The target is a SnoaL-like domain-containing protein from Actinomycetes.

Target sequence: MTAPEIIVERQLAAYNSHDLDAFAATYAPDVCINRRSGDRLLGRDAVRQAYADMFAKGRCRAEIVGRLTEGDWVVDHEIAHGVTDDPLRVLVAYRVRDGLIDHVDFLG

Starting minibinder sequence: MLTEEQLRRKFARNVRFLYELGLNPDVVRVAAKVLRQTADLREGAEILRQVVHDAKRAKGLPVSDDD

Every structure and binding outcome here is computed, not measured.

Bearing T38I/I47Y, the binder is predicted to bind less strongly, so the start remains the working design. Its T38, on helix 2, rests against target V65 and G66 and hydrogen-bonds to H77, while its I47, on helix 3, meets target H77 and L91. The variant cannot be placed reliably on the target. The lost hydroxyl at 38 or the added bulk at 47 could be responsible.

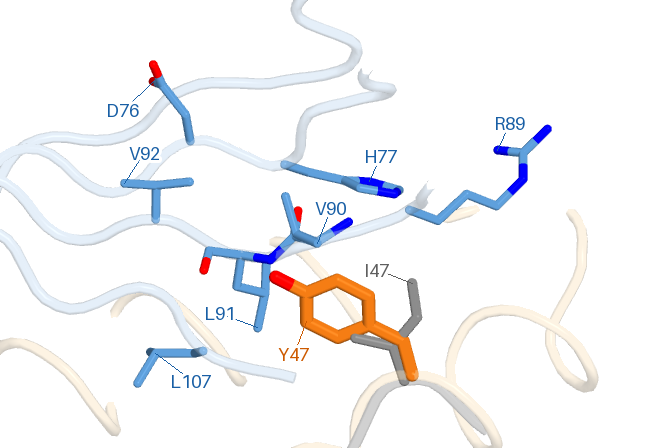
I47Y, overlaid on the earlier pose near target H77, R89 and L91, with the old side chain gray, the new one orange and target residues blue. Throughout, dashed lines are the polar contacts of just the one model drawn; the description keeps to bonds found in a majority of the models.

Note on D26T: predicted binding goes up sharply. On binder helix 2, D26 holds a negative charge close to target E70. Threonine keeps that contact without the charge and also reaches target W73, so relief of repulsion is the likely explanation. D26T enters the working design.

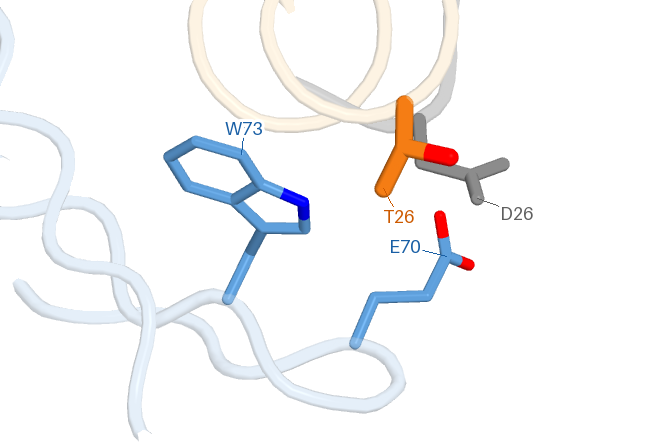
D26T beside target E70 and W73.

When V30F is introduced into the working design, modelled binding declines steeply. Binder V30, on helix 2, nestles among target L68, E70 and V75. With phenylalanine, no dependable bound arrangement emerges, which suggests that the rigid ring does not fit there. Valine stays.

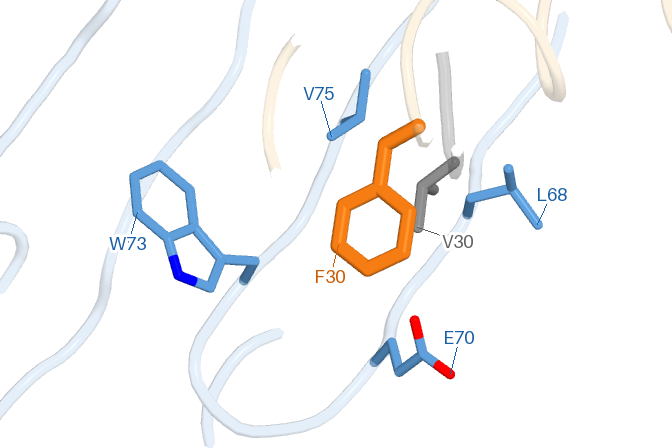
V30F among target L68, E70, W73 and V75.

With E43D, the binder is expected to bind about as strongly as before. On helix 3, its E43 lies against target R89 and forms a salt bridge with it. The shorter aspartate keeps only the bridge, so the extra packing appears dispensable. The working design retains E43.

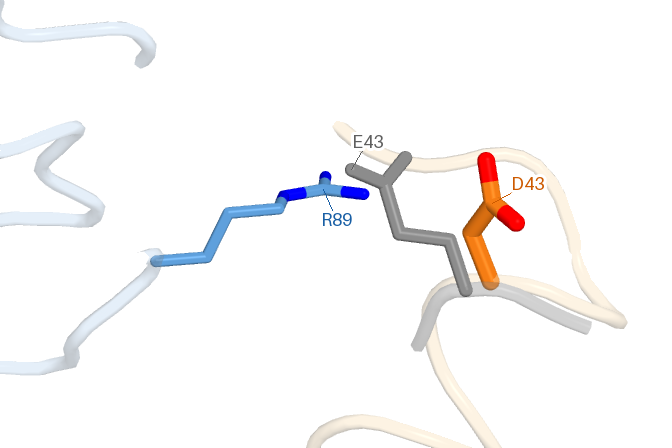
E43D opposite target R89.

Note on V30L: computed binding goes up. Leucine preserves the contacts with target L68, E70 and V75 and adds T69, although binder V34 loses touch with target R67. One more carbon on a flexible side chain plausibly fills space that valine leaves open, without the bulk of phenylalanine. V30L is carried forward.

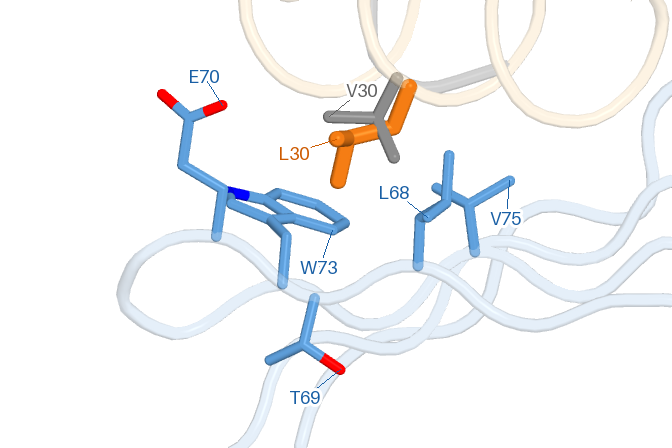
V30L with target L68, T69, E70, W73 and V75.

When V27D/Q37Y is introduced, predicted binding declines greatly, and the pair is dropped. On binder helix 2, V27 sits against target W73 and A93, whereas Q37 only grazes target L68. The variant's placement is too uncertain to assign contacts. Burying a carboxylate in a nonpolar site is a plausible cost, but the tyrosine's effect cannot be separated from it.

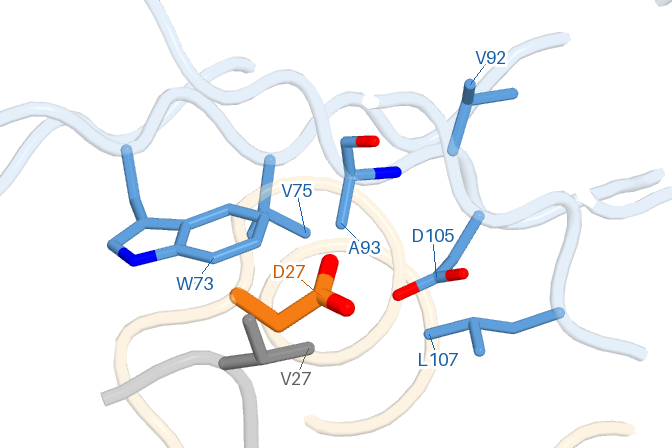
V27D, overlaid on the earlier pose near target W73, A93, D105 and L107.

Bearing T38S/E43W, the binder is predicted to bind far less strongly. Its S38 gives up the packing against target V65 and the hydrogen bond to H77, despite retaining a hydroxyl. Its W43 lies against target H77 and R89 but cannot form the salt bridge. Either loss could matter, and neither substitution is kept.

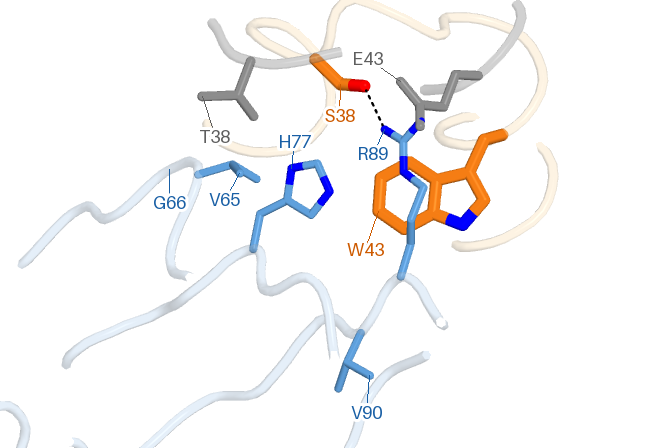
T38S/E43W near target V65, H77 and R89.

Note on V34Y/I47H: modelled binding stays roughly where it was. On helix 2, binder Y34 keeps valine's contacts with target G66, L68 and H77, adds R67 and L91, and hydrogen-bonds to H77. Binder H47 trades target R89 for H77 and bonds to the G108 backbone. Binder N24, T26 and L30 each lose a contact, perhaps offsetting the gains. The working design is unchanged.

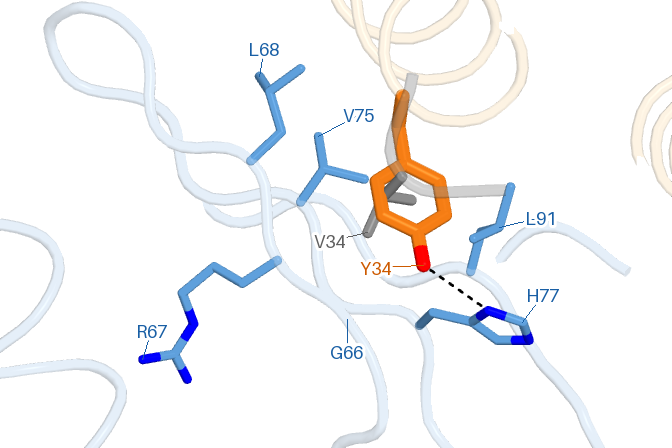
V34Y with target G66, R67, L68, H77 and L91.

When R57W is introduced, computed binding holds steady. Binder R57, on helix 3, donates a hydrogen bond to the backbone of target loop residue R36, while tryptophan finds no lasting partner. That bond seems to contribute little, though R57 stays.

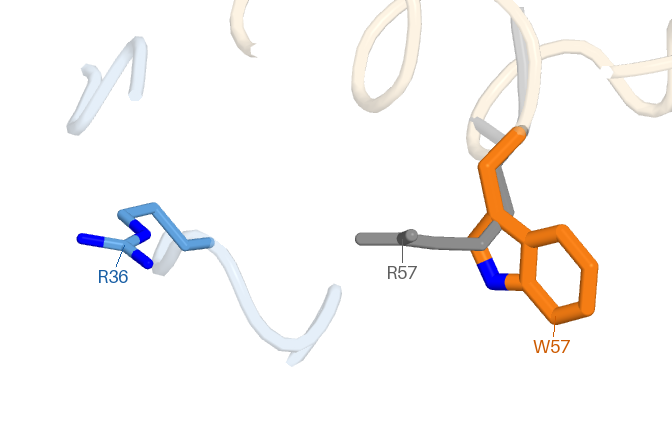
R57W near target R36.

Carrying V51N, the binder is expected to bind much less strongly. Its V51, on helix 3, rests against target L107 and G108. Asparagine still touches L107 and hydrogen-bonds to the backbone of both residues, but those bonds probably fail to repay the cost of stripping water from an amide and replacing a nonpolar surface. Valine is retained.

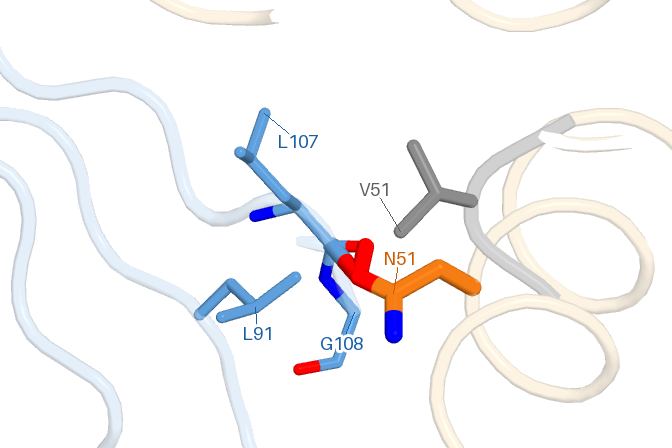
V51N beside target L91, L107 and G108.

Note on V34K: predicted binding goes down, so binder V34 stays. Lysine keeps target G66 and L68 but exchanges H77 for V75. Binder N24, T26 and L30 lose the same contacts as in the Y34 variant, so the difference may lie in losing target H77 or in placing a charge among nonpolar neighbours.

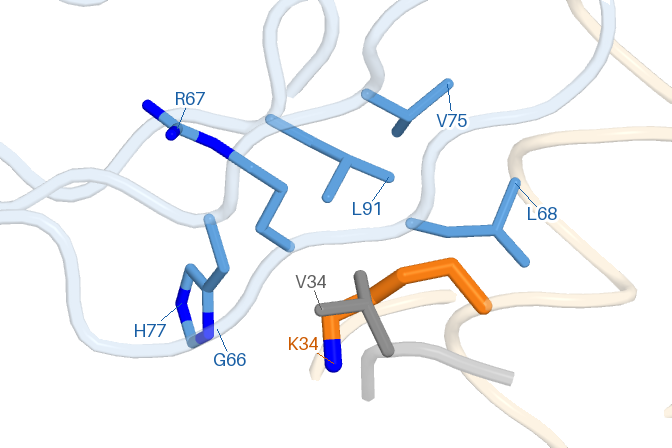
V34K among target G66, L68, V75 and H77.

When I47M/Q50D is introduced, modelled binding improves, and both join the working design. At binder position 47, contacts with target R89 and L91 give way to H77, R89 and V90. Further along helix 3, D50 touches target G108 just as glutamine does. Flexible methionine may fit the strands better, and aspartate may suit the nearby positive charge of target R36, but neither substitution is tested alone.

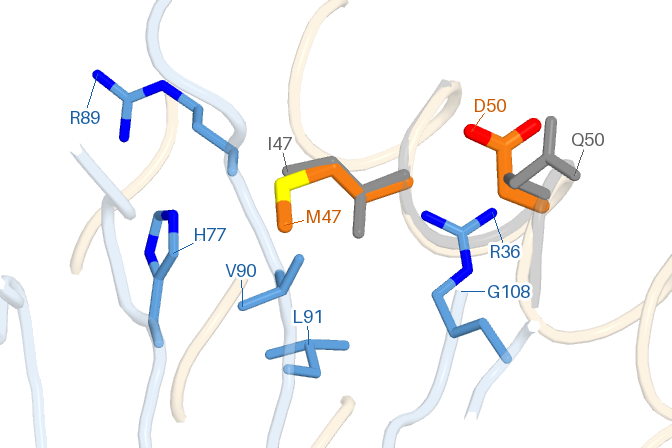
I47M/Q50D with target R36, H77, R89, V90 and G108.

Bearing L23M, the binder has essentially unchanged predicted affinity. Its loop residue L23 makes no consistent target contact, whereas methionine reaches target L107. Binder D50 and V51 meanwhile lose target G108, so contacts seem to be redistributed with no net benefit. L23 remains.

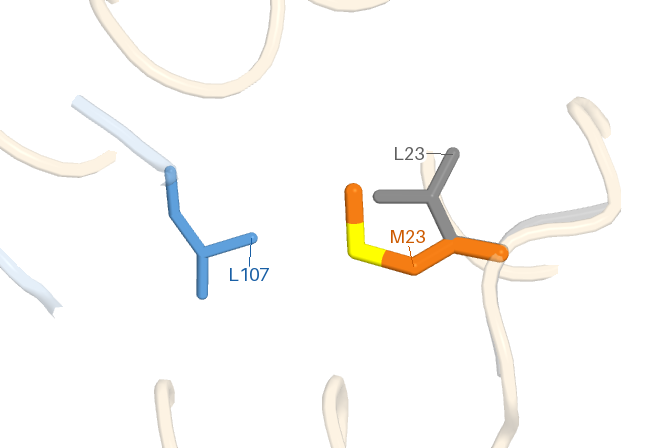
L23M near target L107.

Note on R29P: computed binding goes down steeply. Binder R29 forms a salt bridge with target E70, and proline offers no stable contact in its place. Lacking a backbone amide hydrogen, proline may also disturb helix 2, so the charge need not be the whole explanation. The variant is set aside.

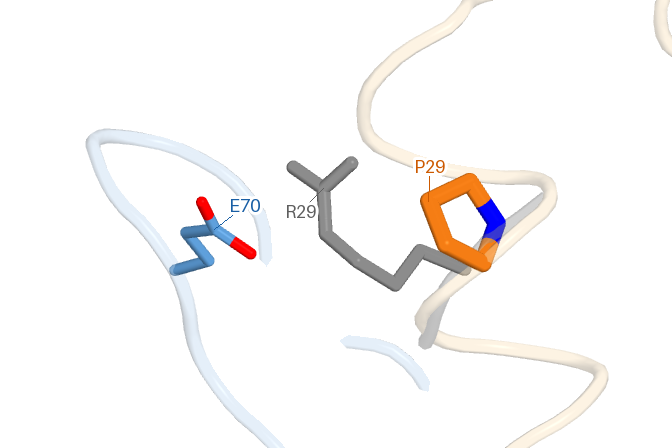
R29P opposite target E70.

When T26F/K33R is introduced, predicted binding declines, and neither substitution is kept. Both helix 2 positions hold on to their target partners, E70 and W73 for position 26 and L68 for position 33. Binder L30 and V34 even gain contacts, so the contacts do not explain this result.

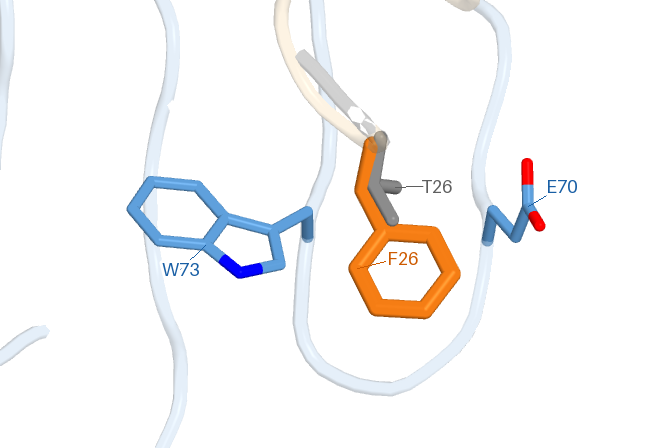
T26F beside target E70 and W73.

With A39K/D50E, the binder is modelled to bind far less strongly. Its loop residue A39 just brushes target H77, and lysine makes no persistent contact. Binder E50 leaves target G108 for a salt bridge with R36. Elsewhere, binder N24 loses target W73, and binder T38 loses both target V65 and its hydrogen bond to H77. These losses may outweigh the new bridge, whichever substitution causes them. Both are discarded.

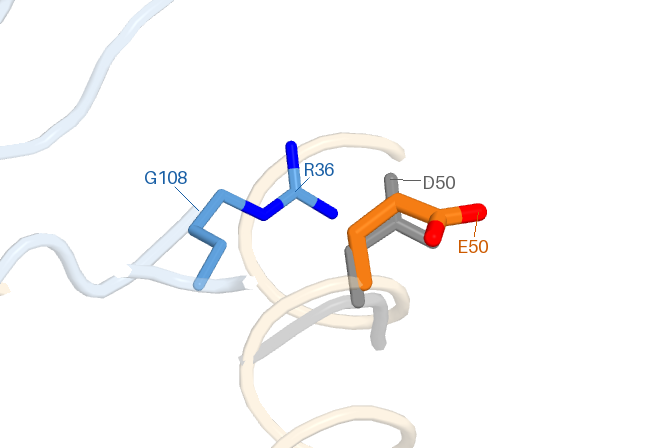
D50E with target R36 and G108.

Note on L30V/A39I: expected binding goes down greatly, and the working design stands. Binder L30 spans target L68, T69, E70 and V75, and binder A39 skims target H77, but the variant has no trustworthy docked position to compare. Valine at 30 is compatible with a defined interface in earlier designs, so added bulk at 39 may compound the loss of leucine.

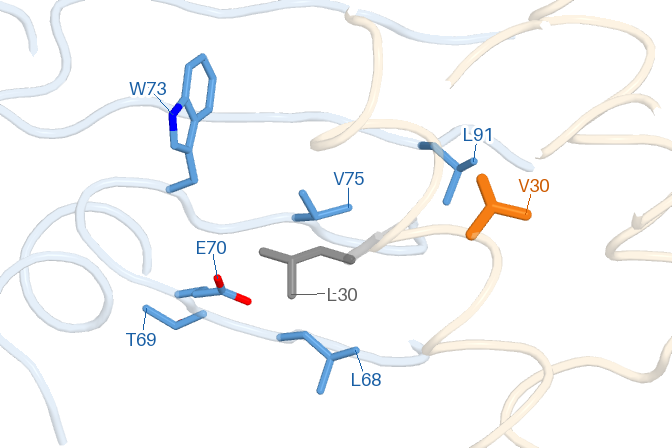
L30V, overlaid on the earlier pose among target L68, T69, E70 and V75.

When R29K is introduced, predicted binding holds about steady. Lysine preserves the salt bridge to target E70, suggesting that either positive side chain serves on this turn of binder helix 2. The working design keeps arginine.

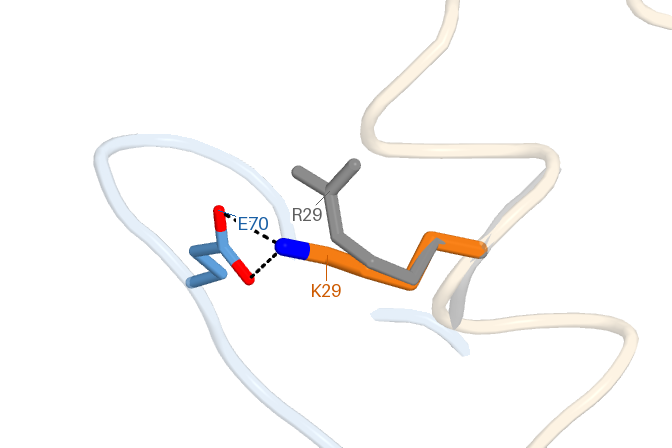
R29K opposite target E70.

The best design of the series carries D26T/V30L/I47M/Q50D. It is predicted to bind far more strongly than the start, with a confidently modelled interface.

Final sequence: MLTEEQLRRKFARNVRFLYELGLNPTVVRLAAKVLRQTADLREGAEMLRDVVHDAKRAKGLPVSDDD

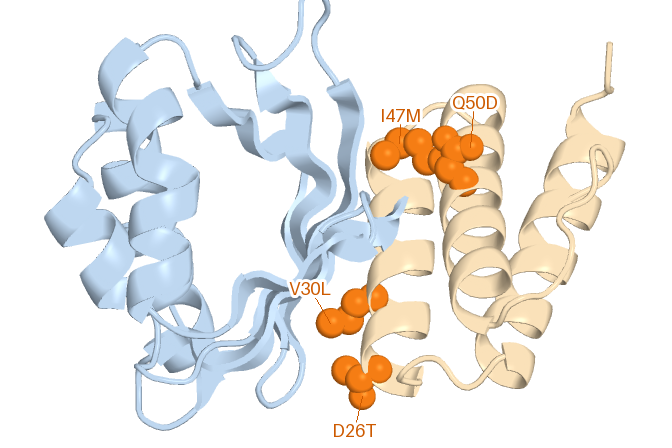
The final complex, with the target pale blue, the binder pale orange and the side chains that differ from the start as orange spheres.

The predictions favor a binder that lays two helices across the target's strands, with moderately sized nonpolar side chains flanked by complementary charges. Around target E70, they prefer neutral threonine to aspartate at binder position 26, accept arginine or lysine at 29, and rank leucine above valine and phenylalanine at 30. Binder V27 covers target W73 and A93, binder V34 covers target G66, L68 and H77, and binder L35 meets target L91. Tyrosine is tolerated at 34, at least alongside binder H47. Binder T38 and its hydrogen bond to target H77 look worth preserving, as does the small A39, although all the evidence for both comes from paired substitutions.

On helix 3, the predictions favor an acidic residue at 43 facing target R89, M47 together with D50, and a nonpolar valine at 51 against target L107. They argue against proline at binder position 29, phenylalanine at 30, lysine at 34, asparagine at 51 and, less certainly, an acid at 27. An added hydrogen bond or salt bridge is not enough to raise predicted affinity here when it comes at the expense of existing packing.